Target: DUF2218 domain-containing protein from Corynebacterium

Target sequence: MYGVSMSETVTSTARVRLSSPGRCGKRLAAHFAQTIDATWDSDGSKGLFKFPDATCDVIGTDGVLMFSVEGPRDGVEEAERQVATRLIHIANEDDVVVEWLRGGETVARFSRDSA

Starting nanobody, numbered sequentially along the chain: EVQLLESGGGLVQPGGSLRLSCAASGFTFSFANLSWVRQAPGKGPEWVSGIIGVFDDTYYADSVKGRFTISRDNSKNTLYLQMNSLRAEDTAVYYCARKRSLYLLFTTGFDYRGQGTLVTVSS

Predicted complex (target, then binder):
């Protein structure tokens, strides 16, 4: 039998400036909870979204949501897209950009007008 | 092997200052999420401060804001806690902790922790 190479676990992070990070975090969790185990703790300003092939943890601070996505690369890339595109929709702000970093390097960038 | 080695603790008078160091090895230091956690005699652990390695963003417990400063030197793989205007209630063993996820950053939880360094603030 041929050996099968296991996908390496990777971690991507994003720091997103938002006018209402707590509202956005709560709404984001509510959206994903329709299909996955996703929760938001309003008292702690933190959340956890368990995608099939990635786990996303979220914290909210002064004007910022921070995200960390961990799992096999393909799962992380899909979670990056799902989280970013939905957050941009929920925030509904012209200048919101979600930039995913992996190992200190930009690996993906999402905005309302990805031109 | 992950190692975290705290140093710089000691006896200091109220109003004094100390700088704690945490020498790290066995992981990519510049990407790590790191925290200081303290445990006073007879009390449970208390989160003090944290840094998000990728973004270099810093955070503090309300009890230390304005008095303590977390920092690091990536070229030396060393985390620091500058403690100014020390009070008797700052007396504790201080631990350097690595946090695997952002979820743990503002908590006393960790995947690795050092042995600690004792800070005593006393007249």

All structures and binding outcomes here come from computed models of the complex, not from measurements.

Problem: What does F31E, in the binder's CDR1, do to predicted binding?

Solution: It makes little difference, so the starting design remains the running best. Phe31 lies against the target's loop residues Gly103 and Gly104, whereas glutamate only grazes Gly103. Covering this loop seems to contribute little.

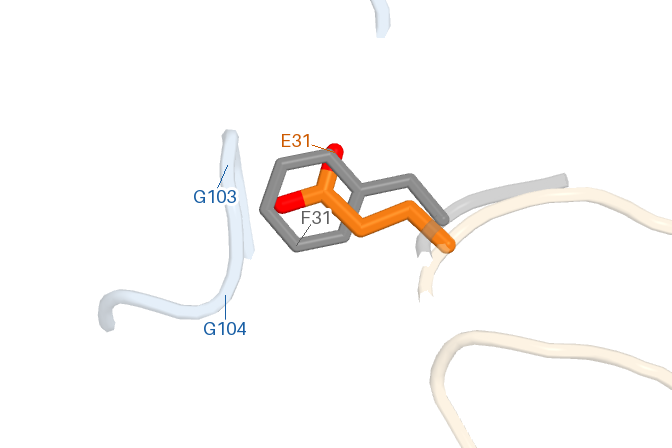
F31E by target Gly103 and Gly104, with the old side chain gray, the new one orange and target residues blue. Each close-up shows one of several predicted models, with close polar atoms joined by dashes; the text goes by what most predictions agree on, which may be fewer bonds.

Problem: How does the binder fare with D57H in CDR2?

Solution: This mutant is a poorer predicted binder and is dropped. The binder's Asp57 touches target Arg15 and Met66 and forms a salt bridge with the arginine. The histidine mutant cannot be placed reliably, but a mostly neutral ring would probably forfeit that charge pairing.

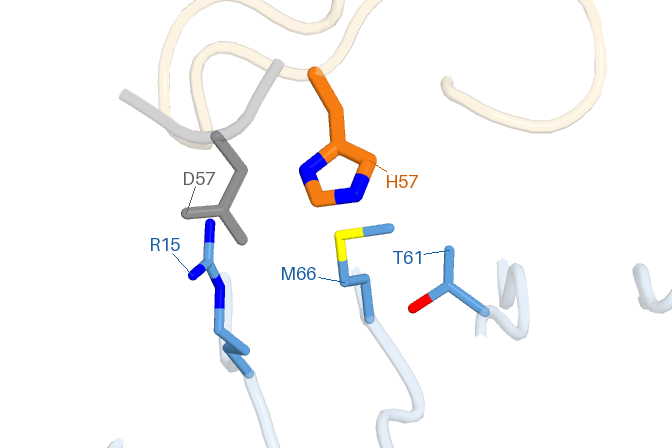
D57H with target Arg15, Thr61 and Met66.

Problem: What if the same position takes glutamate, D57E?

Solution: The edit is computed to be neutral and is not kept. Glutamate preserves the salt bridge to target Arg15 but leaves Met66, and binder Phe55 loses contact with target Leu101. Charge appears to matter more here than exact length.

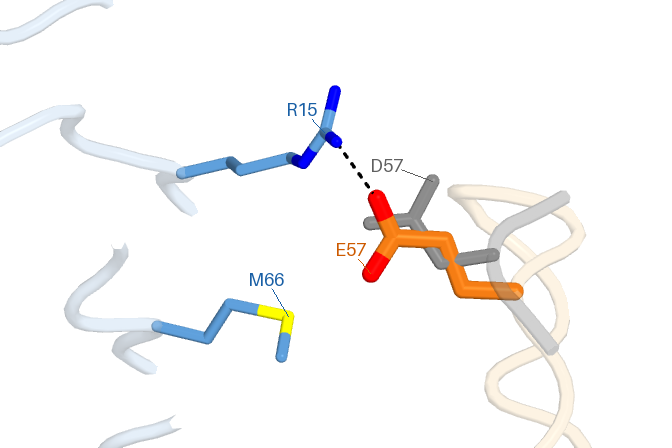
D57E beside target Arg15 and Met66.

Problem: What follows from I52Q, which puts an amide in CDR2?

Solution: The result is a far poorer predicted binder, so Ile52 stays. Isoleucine rests against Met66 on a target strand, and the mutant has no dependable pose. A polar amide is probably a bad partner for the greasy methionine.

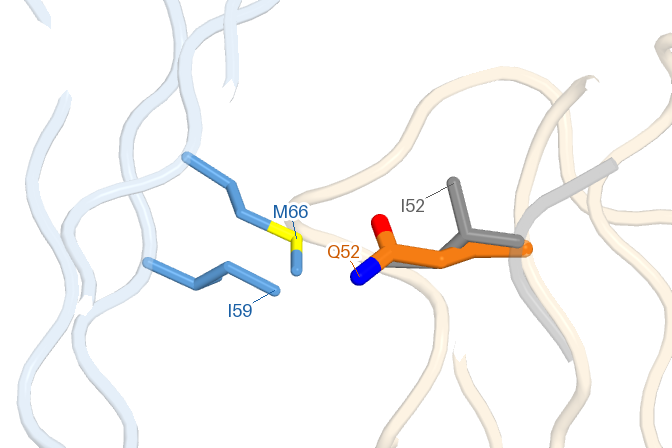
I52Q laid onto the earlier design's pose, with target Ile59 and Met66.

Problem: How does Y103K, in CDR3, compare with the running best?

Solution: It is computed to be strongly unfavorable and is discarded. Binder Tyr103 sits against target Lys46 and Asp57. With lysine the modelled pose is uncertain; losing the broad ring and bringing a positive charge near Lys46 are both plausible costs.

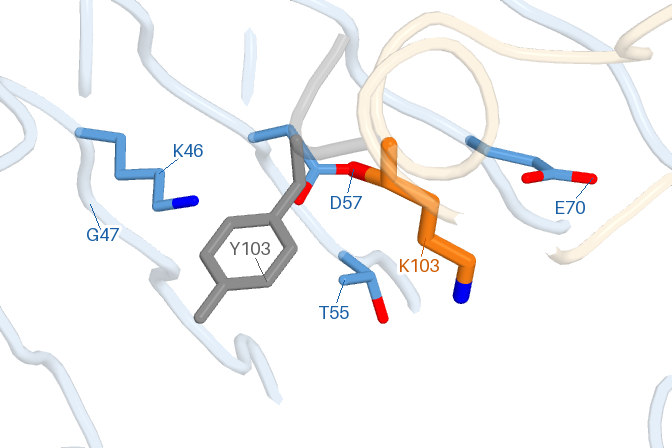
Y103K among target Lys46, Gly47, Thr55, Asp57 and Glu70.

Problem: What does an aromatic side chain do in CDR2, as D57Y?

Solution: It gives a poorer predicted binder, and the aspartate is retained. The mutant's placement is unclear, but tyrosine cannot replace the salt bridge to target Arg15. Together with histidine and glutamate, it suggests that this position needs an acid.

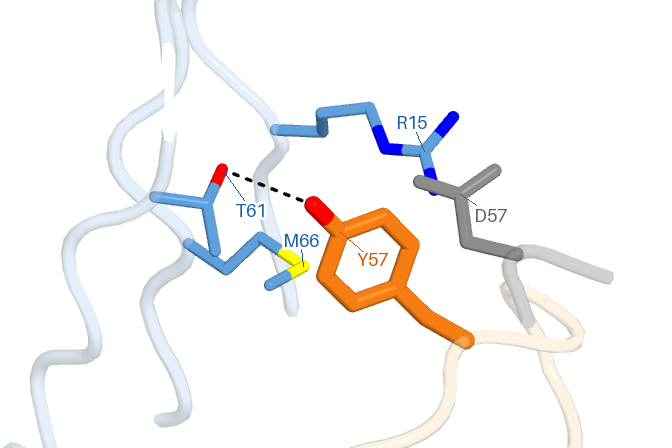
D57Y near target Arg15, Thr61 and Met66.

Problem: What is the effect of R100H in CDR3?

Solution: Predicted binding is about the same, and the running best stands. Binder Arg100 forms a salt bridge with target Glu70, while histidine makes no lasting contact. A salt bridge seen in a model can evidently be dispensable.

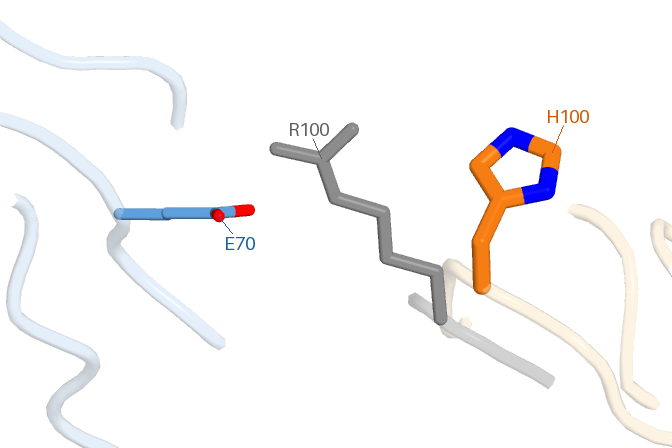
R100H with target Glu70.

Problem: One residue along CDR3, how does S101R fare?

Solution: This mutant is a better predicted binder and becomes the running best. Ser101 hardly reaches the target's Asp57, whereas arginine lies against it and forms a salt bridge. Binder Tyr103 also gains a backbone hydrogen bond to that aspartate, and binder Phe55 meets target Met66. The long, positive side chain probably helps seat the loop on the target's strands.

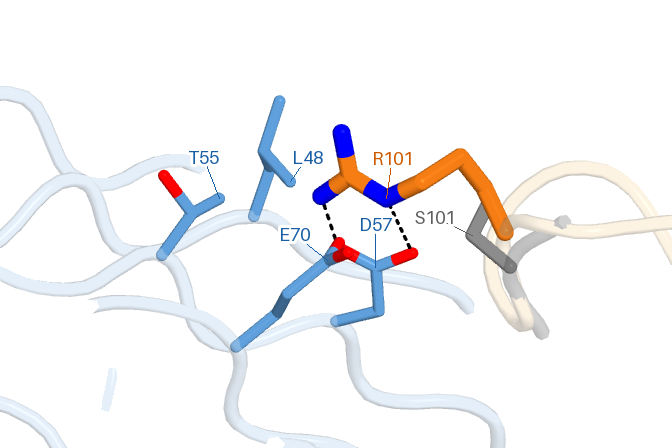
S101R among target Leu48, Thr55, Asp57 and Glu70.

Problem: With Arg101 in the binder, what does F31N do in CDR1?

Solution: It is computed to be neutral and is not adopted. Phe31 touches target Gly103 in the running best, and asparagine holds no consistent contact. Two polar replacements now suggest that this ring is optional.

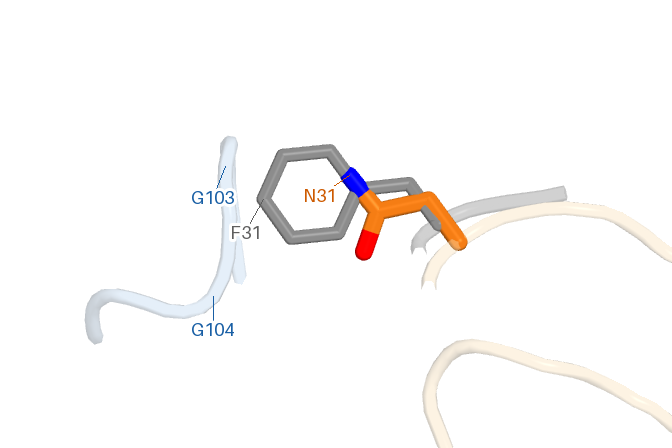
F31N by target Gly103 and Gly104.

Problem: What happens when R101K swaps one positive CDR3 residue for another?

Solution: The swap is computed to be unfavorable, so Arg101 stays. Lysine pairs with target Glu70 instead of target Asp57. Binder Phe55 also loses target Met66, and binder Tyr103 loses target Gly47. Arginine's reach and flat, hydrogen-bonding tip seem to matter beyond its charge.

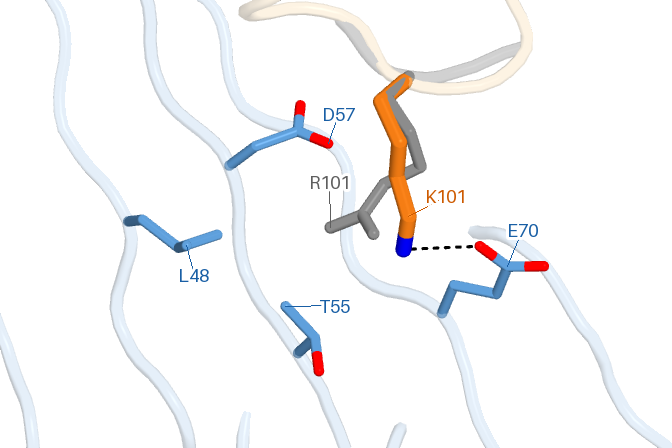
R101K with target Leu48, Thr55, Asp57 and Glu70.

Problem: How does the CDR3 edit Y103R turn out?

Solution: The mutant is a poorer predicted binder and is set aside. Arginine keeps tyrosine's contacts with target Lys46, Leu48 and Asp57, including the backbone hydrogen bond, and adds a salt bridge to that aspartate. However, it loses target Gly47, and binder Phe55 leaves target Met66. The added charge pair apparently cannot make up for the ring's fit.

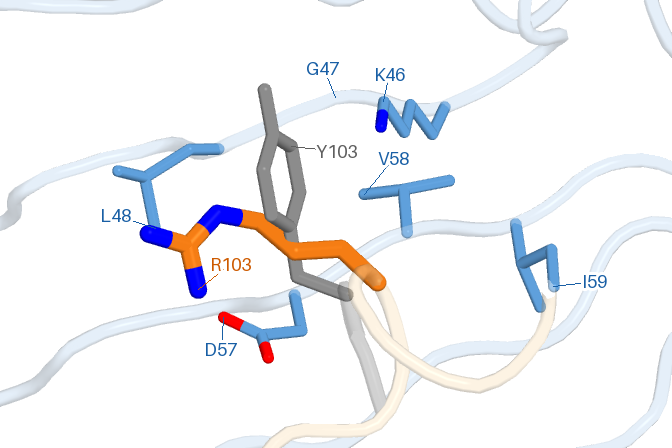
Y103R among target Lys46, Gly47, Leu48 and Asp57.

Problem: What comes of F106I, farther along CDR3?

Solution: This edit is computed to be unfavorable and is left out. Phe106 spans target Ile59 and Thr61, but isoleucine reaches only Ile59. New contacts from binder Tyr59 to target Ile59 and binder Arg101 to target Thr55 do not compensate. The larger ring likely covers this patch better.

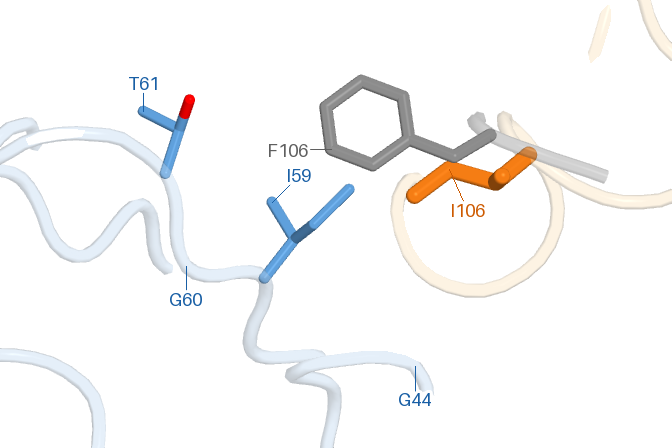
F106I with target Gly44, Ile59, Gly60 and Thr61.

Problem: What does reversing a CDR3 charge with R101D do?

Solution: It yields a much poorer predicted binder, and the running best is unchanged. Arginine pairs with the target's Asp57, while the mutant has no trustworthy pose. Repulsion from target Asp57 and Glu70 is a likely cause.

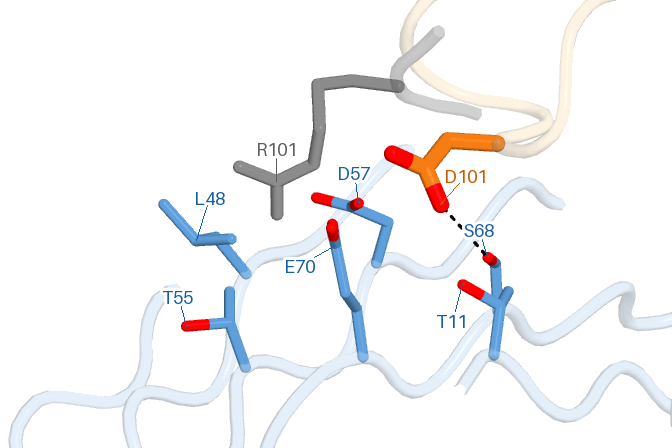
R101D near target Leu48, Thr55, Asp57, Ser68 and Glu70.

Problem: Y59F removes a hydroxyl from CDR2. What is the result?

Solution: The edit is computed to be favorable and joins S101R in the running best. Both rings lie against target Thr61, and binder Phe106 loses its own contact with that threonine. These contacts do not explain the gain.

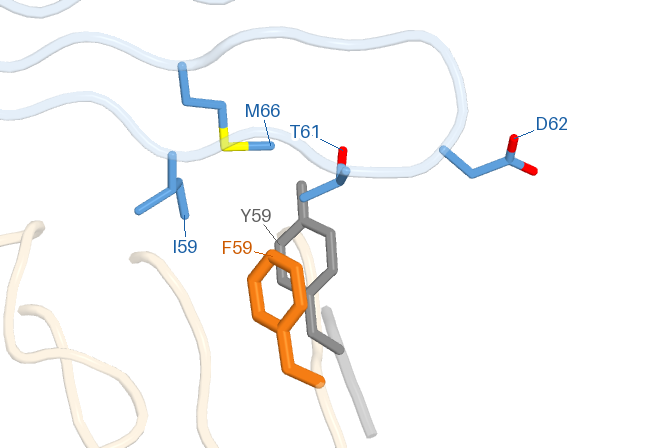
Y59F beside target Ile59, Thr61, Asp62 and Met66.

Problem: How does this running best respond to Y103E in CDR3?

Solution: It becomes a far poorer predicted binder, so Tyr103 is kept. Glutamate gives up target Lys46, Gly47 and Leu48 and the backbone hydrogen bond to target Asp57. It still presses against that aspartate, probably adding repulsion to the lost packing.

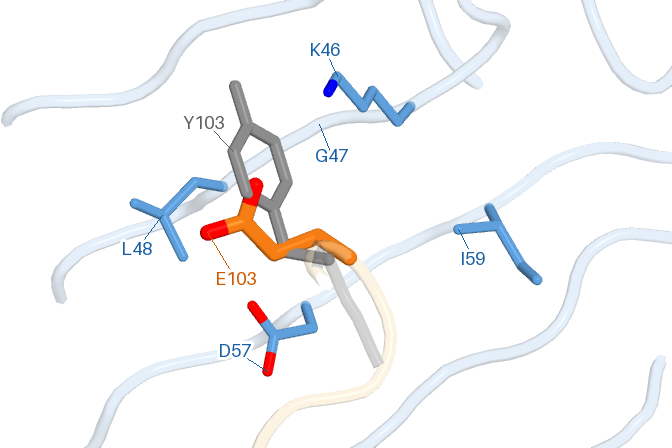
Y103E among target Lys46, Gly47, Leu48, Asp57 and Ile59.

Problem: What does R100K do in CDR3?

Solution: Predicted binding holds level, and the edit is not carried forward. Lysine loses arginine's salt bridge to target Glu70 and finds no stable partner. Binder Arg101 picks up target Glu70 and Thr55, which may offset the loss. As with histidine, position 100 looks tolerant.

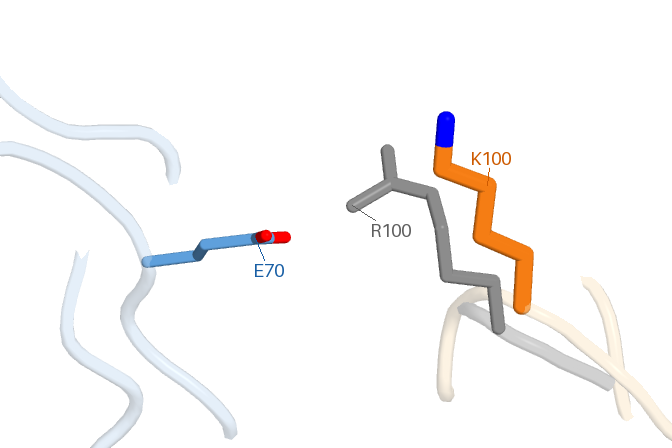
R100K with target Glu70.

Problem: How does L102K, in the middle of CDR3, fare?

Solution: It is computed to be highly unfavorable and is rejected. Binder Leu102 nestles among target Asp57, Ile59, Met66, Phe67 and Ser68, and its backbone hydrogen-bonds to the aspartate. The mutant cannot be positioned with confidence. Burying a charge in this largely nonpolar patch is presumably costly.

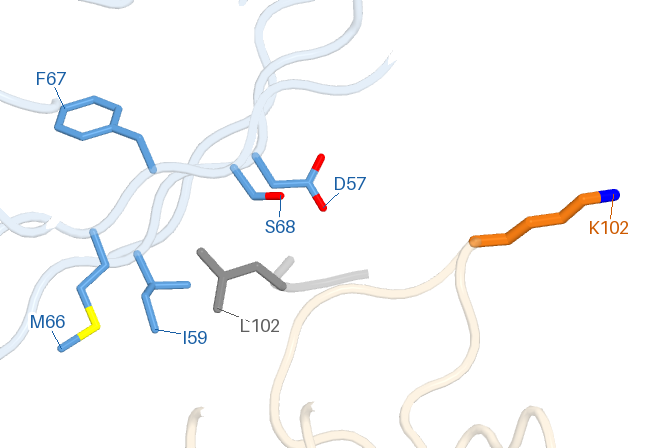
L102K laid onto the earlier design's pose, with target Asp57, Ile59, Met66, Phe67 and Ser68.

Problem: What is the effect of L105F in CDR3?

Solution: The mutant is a far better predicted binder and becomes the running best. Leucine and phenylalanine both merely brush target Ile59, but binder Phe106 regains target Thr61. The new ring may help shape the loop, though the contacts alone do not account for so large a gain.

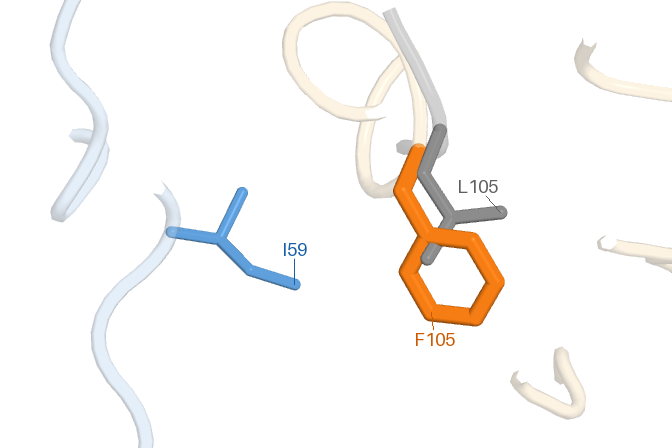
L105F beside target Ile59.

The best design overall carries S101R, Y59F and L105F. It is a far better predicted binder than the start, and its interface is modelled with confidence.

Final sequence: EVQLLESGGGLVQPGGSLRLSCAASGFTFSFANLSWVRQAPGKGPEWVSGIIGVFDDTFYADSVKGRFTISRDNSKNTLYLQMNSLRAEDTAVYYCARKRRLYLFFTTGFDYRGQGTLVTVSS

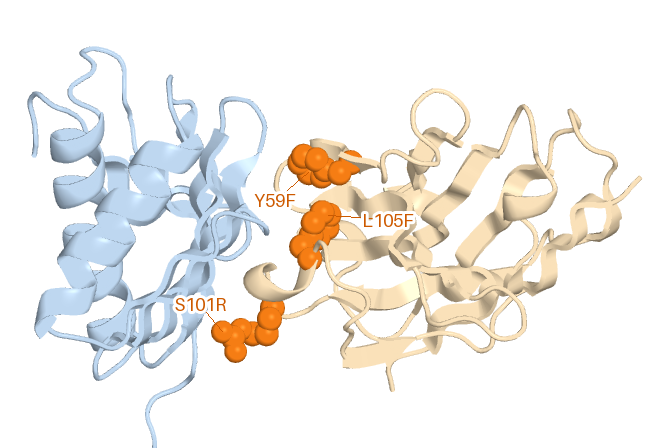
The final complex, with the target pale blue, the binder pale orange and the side chains from Y59F, S101R and L105F as orange spheres.

Against this target, the predictions favor nonpolar cover over the strand residues Ile59, Thr61 and Met66. The binder supplies it with aliphatic side chains at 52 and 102 and phenylalanines at 59 and 106. Phenylalanine is also favored at binder position 105, perhaps indirectly, and tyrosine at 103, where it lies along target Lys46, Gly47 and Leu48. Binder Phe55 covers target Thr13, Ala14, Arg15 and Leu101, but no edit tests it.

The predictions also favor two charge pairs: an acid at binder position 57 facing target Arg15, and arginine at binder position 101 facing target Asp57. Binder positions 31 and 100 tolerate the replacements tried. In the binder, the models argue against a polar residue at 52, a positive charge at 102, either charge at 103, a smaller side chain at 106, and lysine or especially an acid at 101.